How does a small helical protein grip a surface that is mostly polar? This site on a rhodanese-like domain-containing protein is built largely from loops, rich in arginine and dotted with acids and a few greasy side chains. A binder has to replace the water around those groups with partners of its own.

The target: MGYAGDITPEAAWALLKENPEAVLVDVRTSAEWKWVGVPDLTELGRDVVYIEWVRSNGERNGDFLEELAAAGVTGPSQGDDRPVIFLCRSGNRSIGSAELATEAGIAPSYNVLDGFEGNLDENGHRGGVGWRAIGLPWRQS

The starting binder, a 65-residue minibinder with three helices: SEAERRRLKRIANSAIDLVYSWIEEQAGKPISSYDDVKAHSPEFRKQIKEKLKQILRRLLEEAAQ

The two are predicted to dock like this:
Amino acid sequence: MGYAGDITPEAAWALLKENPEAVLVDVRTSAEWKWVGVPDLTELGRDVVYIEWVRSNGERNGDFLEELAAAGVTGPSQGDDRPVIFLCRSGNRSIGSAELATEAGIAPSYNVLDGFEGNLDENGHRGGVGWRAIGLPWRQS
Amino acid sequence: SEAERRRLKRIANSAIDLVYSWIEEQAGKPISSYDDVKAHSPEFRKQIKEKLKQILRRLLEEAAQ
């Protein structure tokens, strides 16, 4: 089954700006948050929700939906119809996040294409696409 | 099929990102290019390859449910 769709980082930013209730969930690992950097929503007056989808060793976070619920992300049947936007490093892990969220009734759930800094390119480099590359606000944490 | 190919590609790219995360934990700094990986010793690069295989195995097992 699916989810609400893939959106570009530009579209994700526009959605956050136009919908004060929309939630950005960063599903990368804690090491990535610490060493790579994080989205910065302070100019929108919001915080990013941080919940690992999988650990650095490849083990799934079995508490993912519980952690979403603890952050208030529960879905329309619970009175929460806020758009939820899932972001990872390259847009690959966060597809699974959006799918599981959708199966659990959290909707609309979106995946951010290219994630924070994209896949490795043909020369083995990141940073040519993604949230950071297009100049969206971010900080080193 | 194309759908199967895309799914396997997503799993592979996810595994690459997770091994980079593991390297970042070990190194205590961002690793955004293969040039950064190549700067490590041959011994550490072998550990990286083994870690990637381990992560990929886990992701494939999870996908098979």

Every structure and binding effect here is computed, not measured. Swaps are always in the binder, and each mutant is compared with the parent, the best design up to that point.

## Mutant 1

The p.Tyr20Glu + p.Glu25Gln + p.Pro30Thr change decreases predicted affinity. On the first helix, Glu20 gains salt bridges to target Arg89 and Arg126 but gives up the ring's contact with Leu120. Gln25 loses a hydrogen bond to target Ser56, and loop residue 30 shifts from target Trp35 to Val36. The new charge pairs apparently cannot cover these losses.

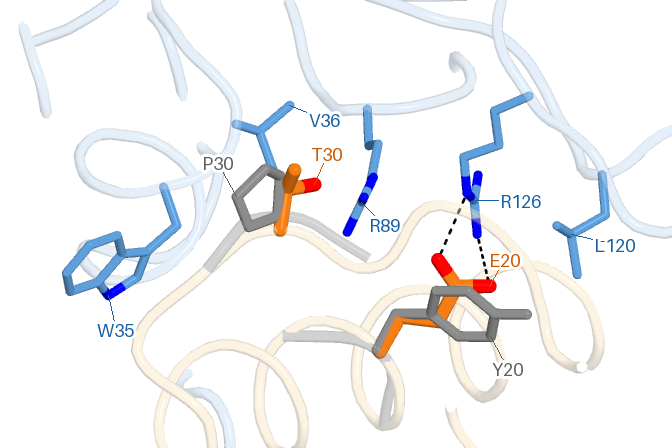
Swaps p.Tyr20Glu and p.Pro30Thr near target Trp35, Val36, Arg89, Leu120 and Arg126, with old side chains gray, new ones orange and target residues blue. Here and below, any dashes link polar atoms that lie close in one sampled model; the text follows the consensus of the predictions, so the two can differ.

## Mutant 2

For p.Glu25Asp + p.Gly28Ser + p.Arg58Glu, expect much weaker affinity. No reliable complex emerges, so only the parent offers clues. Its Glu25 reaches target Ser56, which a shorter acid may miss. Its Arg58, on the third helix, hydrogen-bonds to the target's Asn57 backbone, which glutamate cannot mimic. Gly28 only grazes target Trp35.

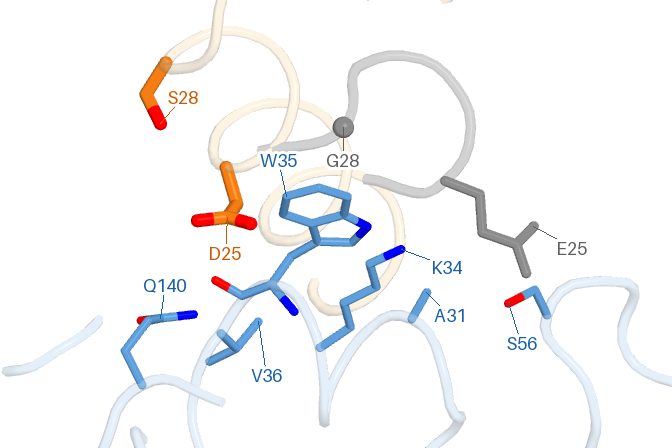
Swaps p.Glu25Asp and p.Gly28Ser overlaid on the parent's pose, near target Ala31, Trp35 and Ser56.

## Mutant 3

The short version for p.Glu25Gln + p.Lys29Glu + p.Ile55Leu: predicted binding is far worse. Gln25 now only brushes target Ala31 and Ser56, while Leu55 keeps target Asn57 but loses Gly58. Position 29 stays peripheral. Looser contact from both the first and third helices may be responsible.

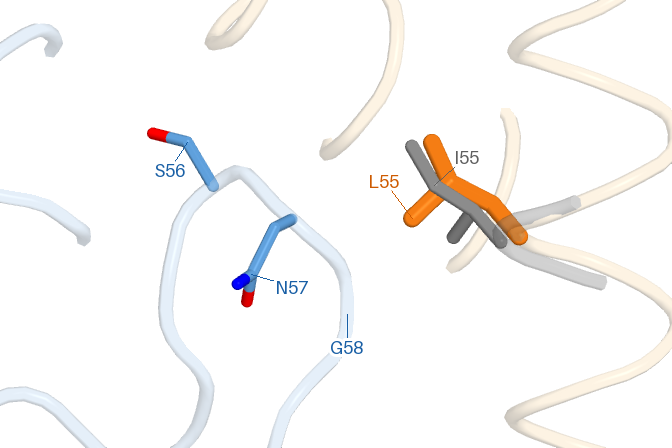
Swap p.Ile55Leu beside target Ser56, Asn57 and Gly58.

## Mutant 4

The p.Ile16Leu + p.Glu24Lys + p.Ile55Val variant shows much poorer modelled binding, with no trustworthy placement. The parent's Glu24 sits near target Glu32 but forms a salt bridge with Arg89, so lysine would exchange one repulsion for another. Valine also shortens the side chain against target Asn57 and Gly58. Ile16 hardly meets the target.

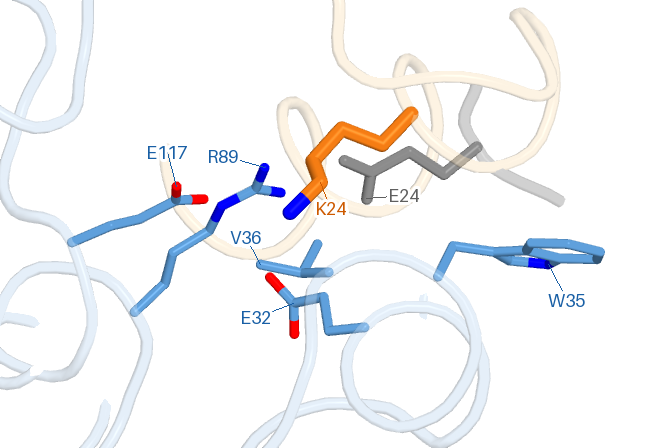
Swap p.Glu24Lys overlaid on the parent's pose, near target Glu32, Trp35 and Arg89.

## Mutant 5

The p.Ser21Phe + p.Ile31Ala + p.Glu62Asp variant is predicted to be far less able to bind. Phe21 touches target Ala31, Glu32, Trp35 and Val36 but sacrifices serine's hydrogen bonds to Thr29 and Ser56. Ala31 in the binder's loop loses the backbone hydrogen bond to target Arg89, while Asp62 keeps its salt bridge to target Arg60. Added bulk seems a poor substitute for well-placed hydrogen bonds.

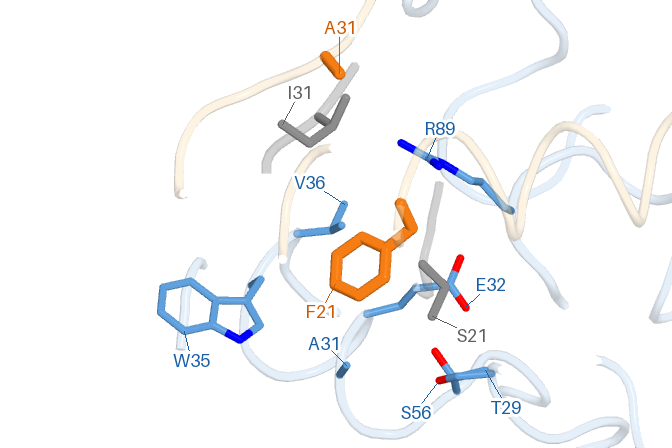
Swaps p.Ser21Phe and p.Ile31Ala among target Thr29, Glu32, Trp35, Ser56 and Arg89.

## Mutant 6

Together, p.Asn13Met + p.Leu18Asn + p.Glu24Asp sharply lower predicted affinity, and the binder's position becomes uncertain. Methionine replaces an amide beside target Asn92, asparagine puts a polar group where leucine lay against target Val54 and Arg93, and Asp24 may fall short of target Arg89. Any of these could contribute.

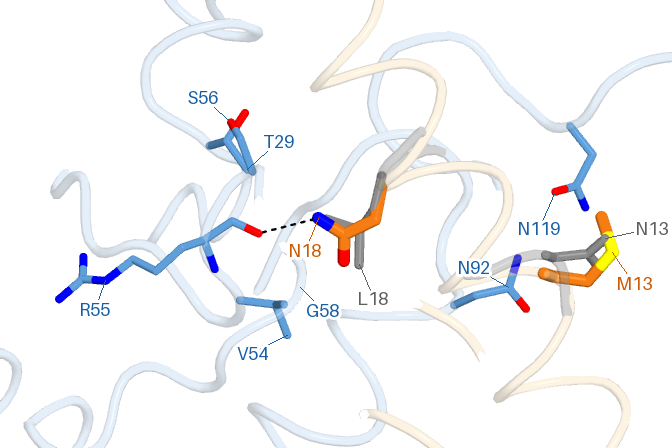
Swaps p.Leu18Asn and p.Asn13Met near target Val54, Ser56, Asn92 and Asn119.

## Mutant 7

With p.Asp17Asn + p.Glu25Ile + p.Glu62Ser, computed affinity weakens greatly. Asn17 still hydrogen-bonds to target Ser90, but the salt bridge to Arg126 becomes a neutral hydrogen bond. Ser62 loses the bridge to target Arg60, and Ile25 cannot hydrogen-bond to target Ser56. Stripping acids from a binder facing so many arginines is a plausible cause.

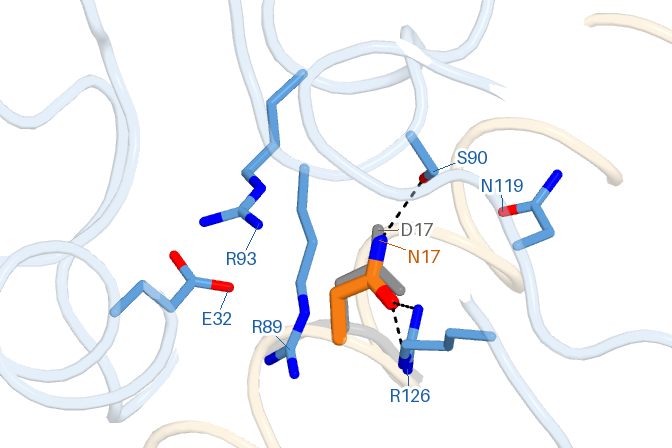
Swap p.Asp17Asn near target Arg89, Ser90 and Arg126.

## Mutant 8

The forecast for p.Tyr20Phe + p.Lys29Arg: likely no change in binding. Phe20 rests against target Leu120 as tyrosine did, suggesting that the hydroxyl is dispensable. Arg29, like lysine, only skims target Trp35. The parent stays.

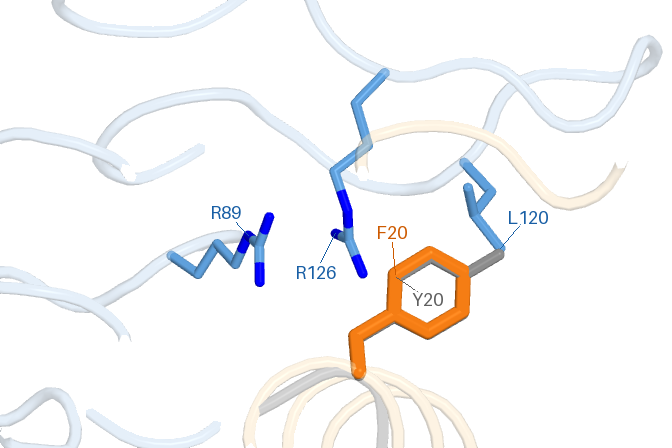
Swap p.Tyr20Phe near target Arg89, Leu120 and Arg126.

## Mutant 9

The p.Asp17Tyr + p.Trp22Thr variant shows far poorer predicted binding and finds no convincing fit. Tyrosine puts a large neutral ring where aspartate engaged target Ser90 and Arg126. Trp22 scarcely reaches target Ser56, though it could matter to the binder's own fold.

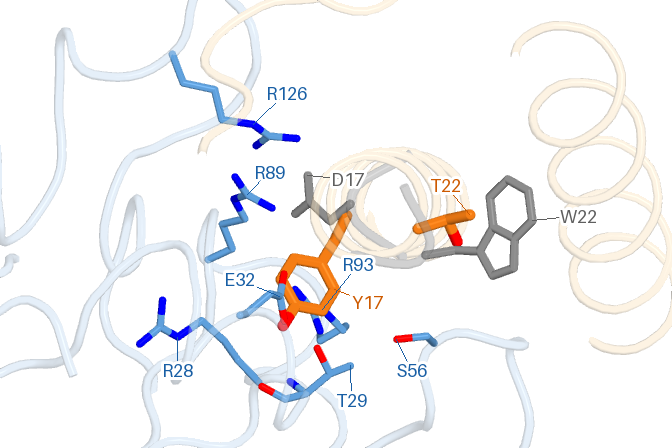
Swaps p.Asp17Tyr and p.Trp22Thr overlaid on the parent's pose, near target Ser56, Arg89 and Arg126.

## Mutant 10

The p.Leu18Met + p.Ile31Leu variant is expected to be less able to bind. Met18 keeps target Val54 and Arg93 and adds Arg55 and Ser56, while Leu31 preserves the backbone bond to target Arg89. The contacts do not explain the decline.

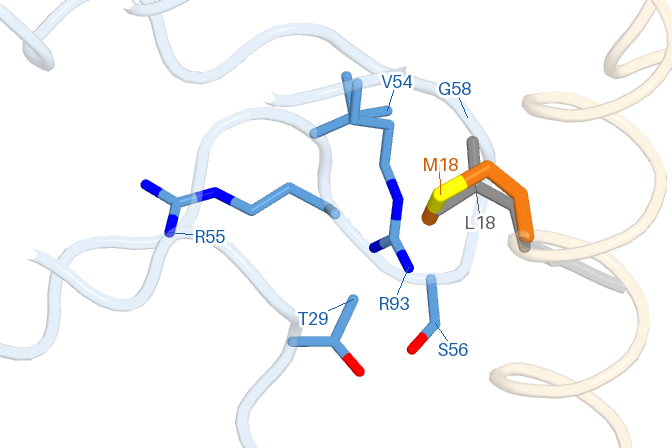
Swap p.Leu18Met near target Val54, Arg55, Ser56 and Arg93.

## Mutant 11

The p.Asn13Gln + p.Tyr20Phe + p.Glu62Asp change increases predicted affinity, and this mutant becomes the parent. Each swap keeps its target partner: Gln13 meets Asn92, Phe20 meets Leu120, and Asp62 pairs with Arg60. The chemistry is preserved while reach and size shift a little, but the contacts reveal neither the reason for the gain nor which swap earns it.

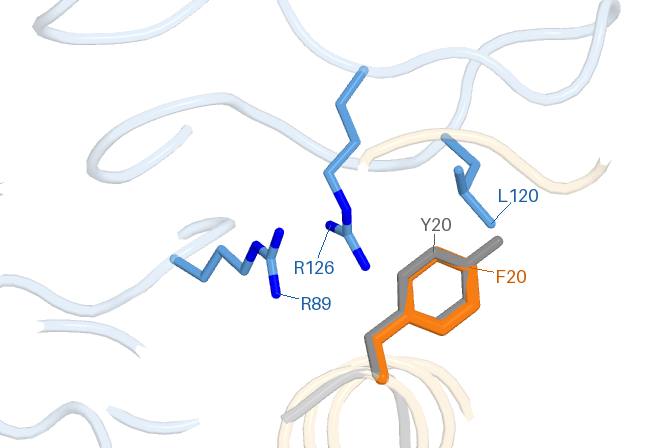
Swap p.Tyr20Phe with target Arg89, Leu120 and Arg126 alongside.

## Mutant 12

For p.Leu18Tyr + p.Phe20Leu + p.Lys29Phe, predicted affinity is much weaker, with no dependable binding geometry. Tyrosine may crowd the spot leucine fills by target Val54 and Arg93, and Leu20 removes the ring against target Leu120. Lys29 had little contact to lose.

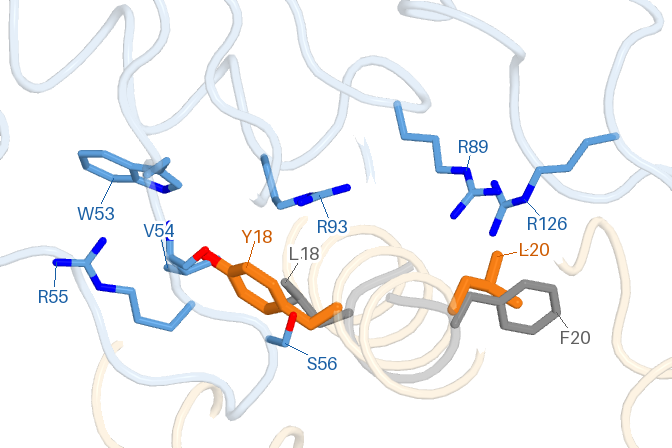
Swaps p.Leu18Tyr and p.Phe20Leu overlaid on the parent's pose, near target Val54, Arg89 and Arg93.

## Mutant 13

In brief, p.Leu18Tyr + p.Glu25Asp means far worse expected binding. The complex is again unresolved. Tyr18 may be too bulky beside target Val54, or Asp25 too short for target Ala31 and Ser56. Both have appeared in earlier losses, but never alone.

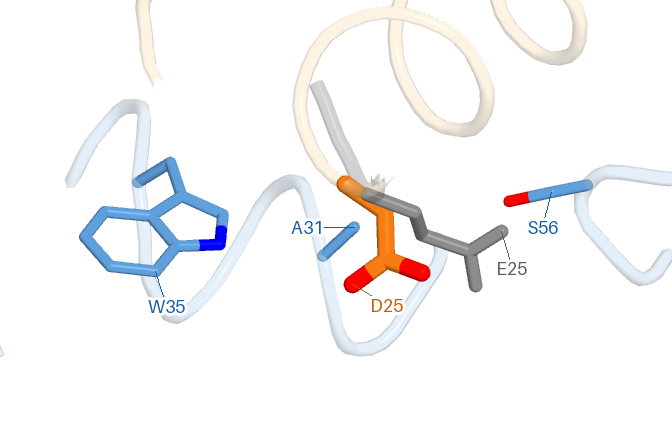
Swap p.Glu25Asp overlaid on the parent's pose, near target Ala31, Trp35 and Ser56.

## Mutant 14

The p.Ile23Leu + p.Tyr34Leu variant shows better modelled binding and takes over as parent. On the second helix, Leu34 keeps the backbone-to-backbone hydrogen bond with target Gly124 and adds nonpolar contact with Leu120. Binder Ser14 gains a hydrogen bond to the target's Arg93 backbone, although the Ser33 contact with target His125 and the Arg58 bridge to target Glu59 disappear. Leu34 is the natural explanation, but Leu23, which makes no lasting target contact, could help indirectly.

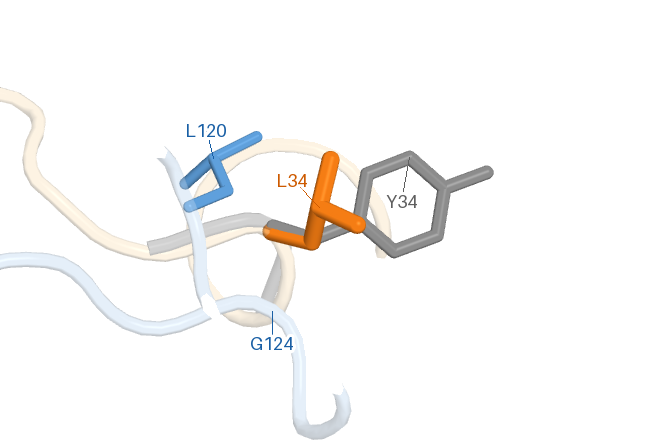
Swap p.Tyr34Leu beside target Leu120 and Gly124.

## Mutant 15

The p.Asp17Glu + p.Arg58Glu variant is predicted to be less able to bind. Glu17 keeps target Ser90 and Arg126 and adds a salt bridge to Arg93, but binder Ser14 loses its bond to that residue's backbone. Glu58 drops the hydrogen bond to target Asn57 and the contact with Glu59, whose charge it now shares. These losses seem to outweigh the extra bridge.

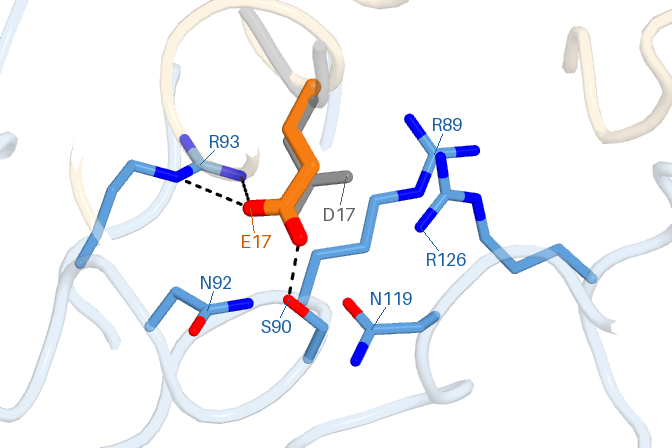
Swap p.Asp17Glu among target Ser90, Arg93 and Arg126.

## Mutant 16

The p.Arg10Glu + p.Ser21Thr + p.Glu24Asp change greatly decreases predicted affinity, leaving no credible docked arrangement. Arg10 had lain against target Ile95. Threonine's extra methyl may disturb the hydrogen bonds to target Thr29 and Ser56, and Asp24 again shortens the reach toward target Arg89.

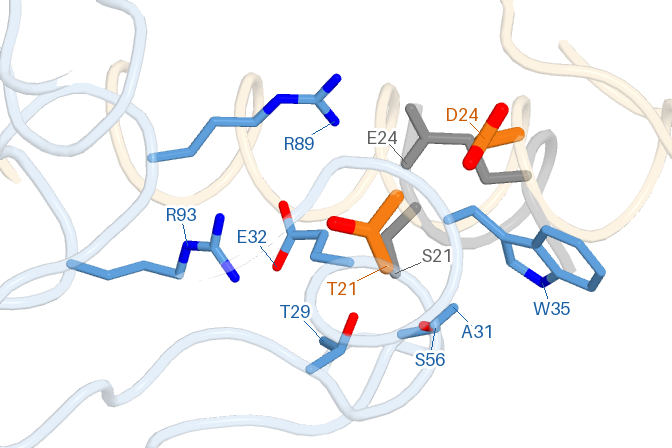
Swaps p.Ser21Thr and p.Glu24Asp overlaid on the parent's pose, near target Thr29, Glu32, Ser56 and Arg89.

## Mutant 17

With p.Glu24Ile + p.Arg58Glu + p.Leu59Ala, computed affinity weakens sharply. Ile24 escapes the repulsion from target Glu32 and touches Ala31 and Trp35, but forfeits the Arg89 salt bridge. Glu58 keeps only faint contact, Ala59 has no steady partner, and binder Ile55 lets go of target Asn57 and Gly58. The third helix appears to lose much of its hold.

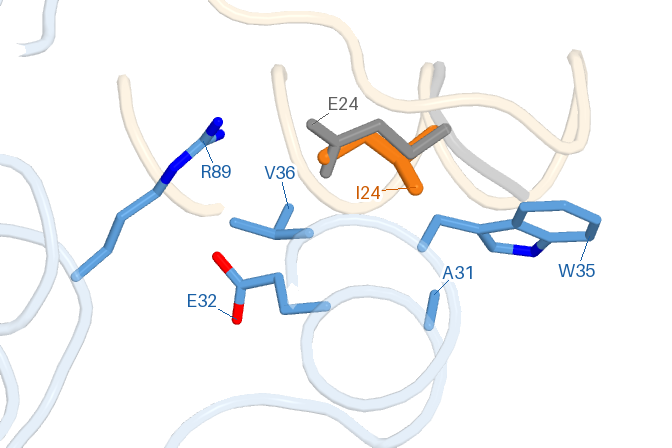
Swap p.Glu24Ile near target Ala31, Glu32, Trp35 and Arg89.

## What the target wants

The best design is mutant 14, which has a confidently modelled interface and carries p.Asn13Gln + p.Tyr20Phe + p.Ile23Leu + p.Tyr34Leu + p.Glu62Asp.

Its sequence: SEAERRRLKRIAQSAIDLVFSWLEEQAGKPISSLDDVKAHSPEFRKQIKEKLKQILRRLLEDAAQ

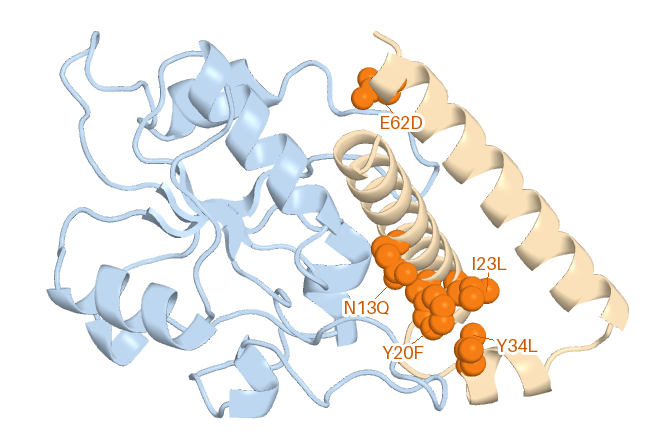
The final complex, with the target pale blue, the binder pale orange and side chains that differ from the start as orange spheres.

Since swaps always came in groups, preferences at single positions are inferences. The predictions favor acids facing the target's arginines: Asp17 for Arg126, Glu24 for Arg89 and Asp62 for Arg60. They favor a small hydroxyl, Ser21, for target Thr29 and Ser56, and glutamate at binder position 25, beside target Ala31.

Around this polar core, the preferred nonpolar residues are Leu18 against target Val54 and Arg93, and Phe20 and Leu34 against target Leu120. Binder Arg10 and Gln13 cover target Ile95 and Asn92, while Ile55 and Arg58 hold the target's Asn57 to Glu59 loop. The backbone of binder residues 31, 32 and 34 supplies hydrogen bonds to target Arg89, Arg126 and Gly124.

The predictions argue against removing those acids, shortening Glu24 or Glu25, reversing the charge of Arg58, or putting aromatic rings at binder positions 17, 18 or 21. An extra contact or salt bridge is no bargain here when it costs an existing interaction.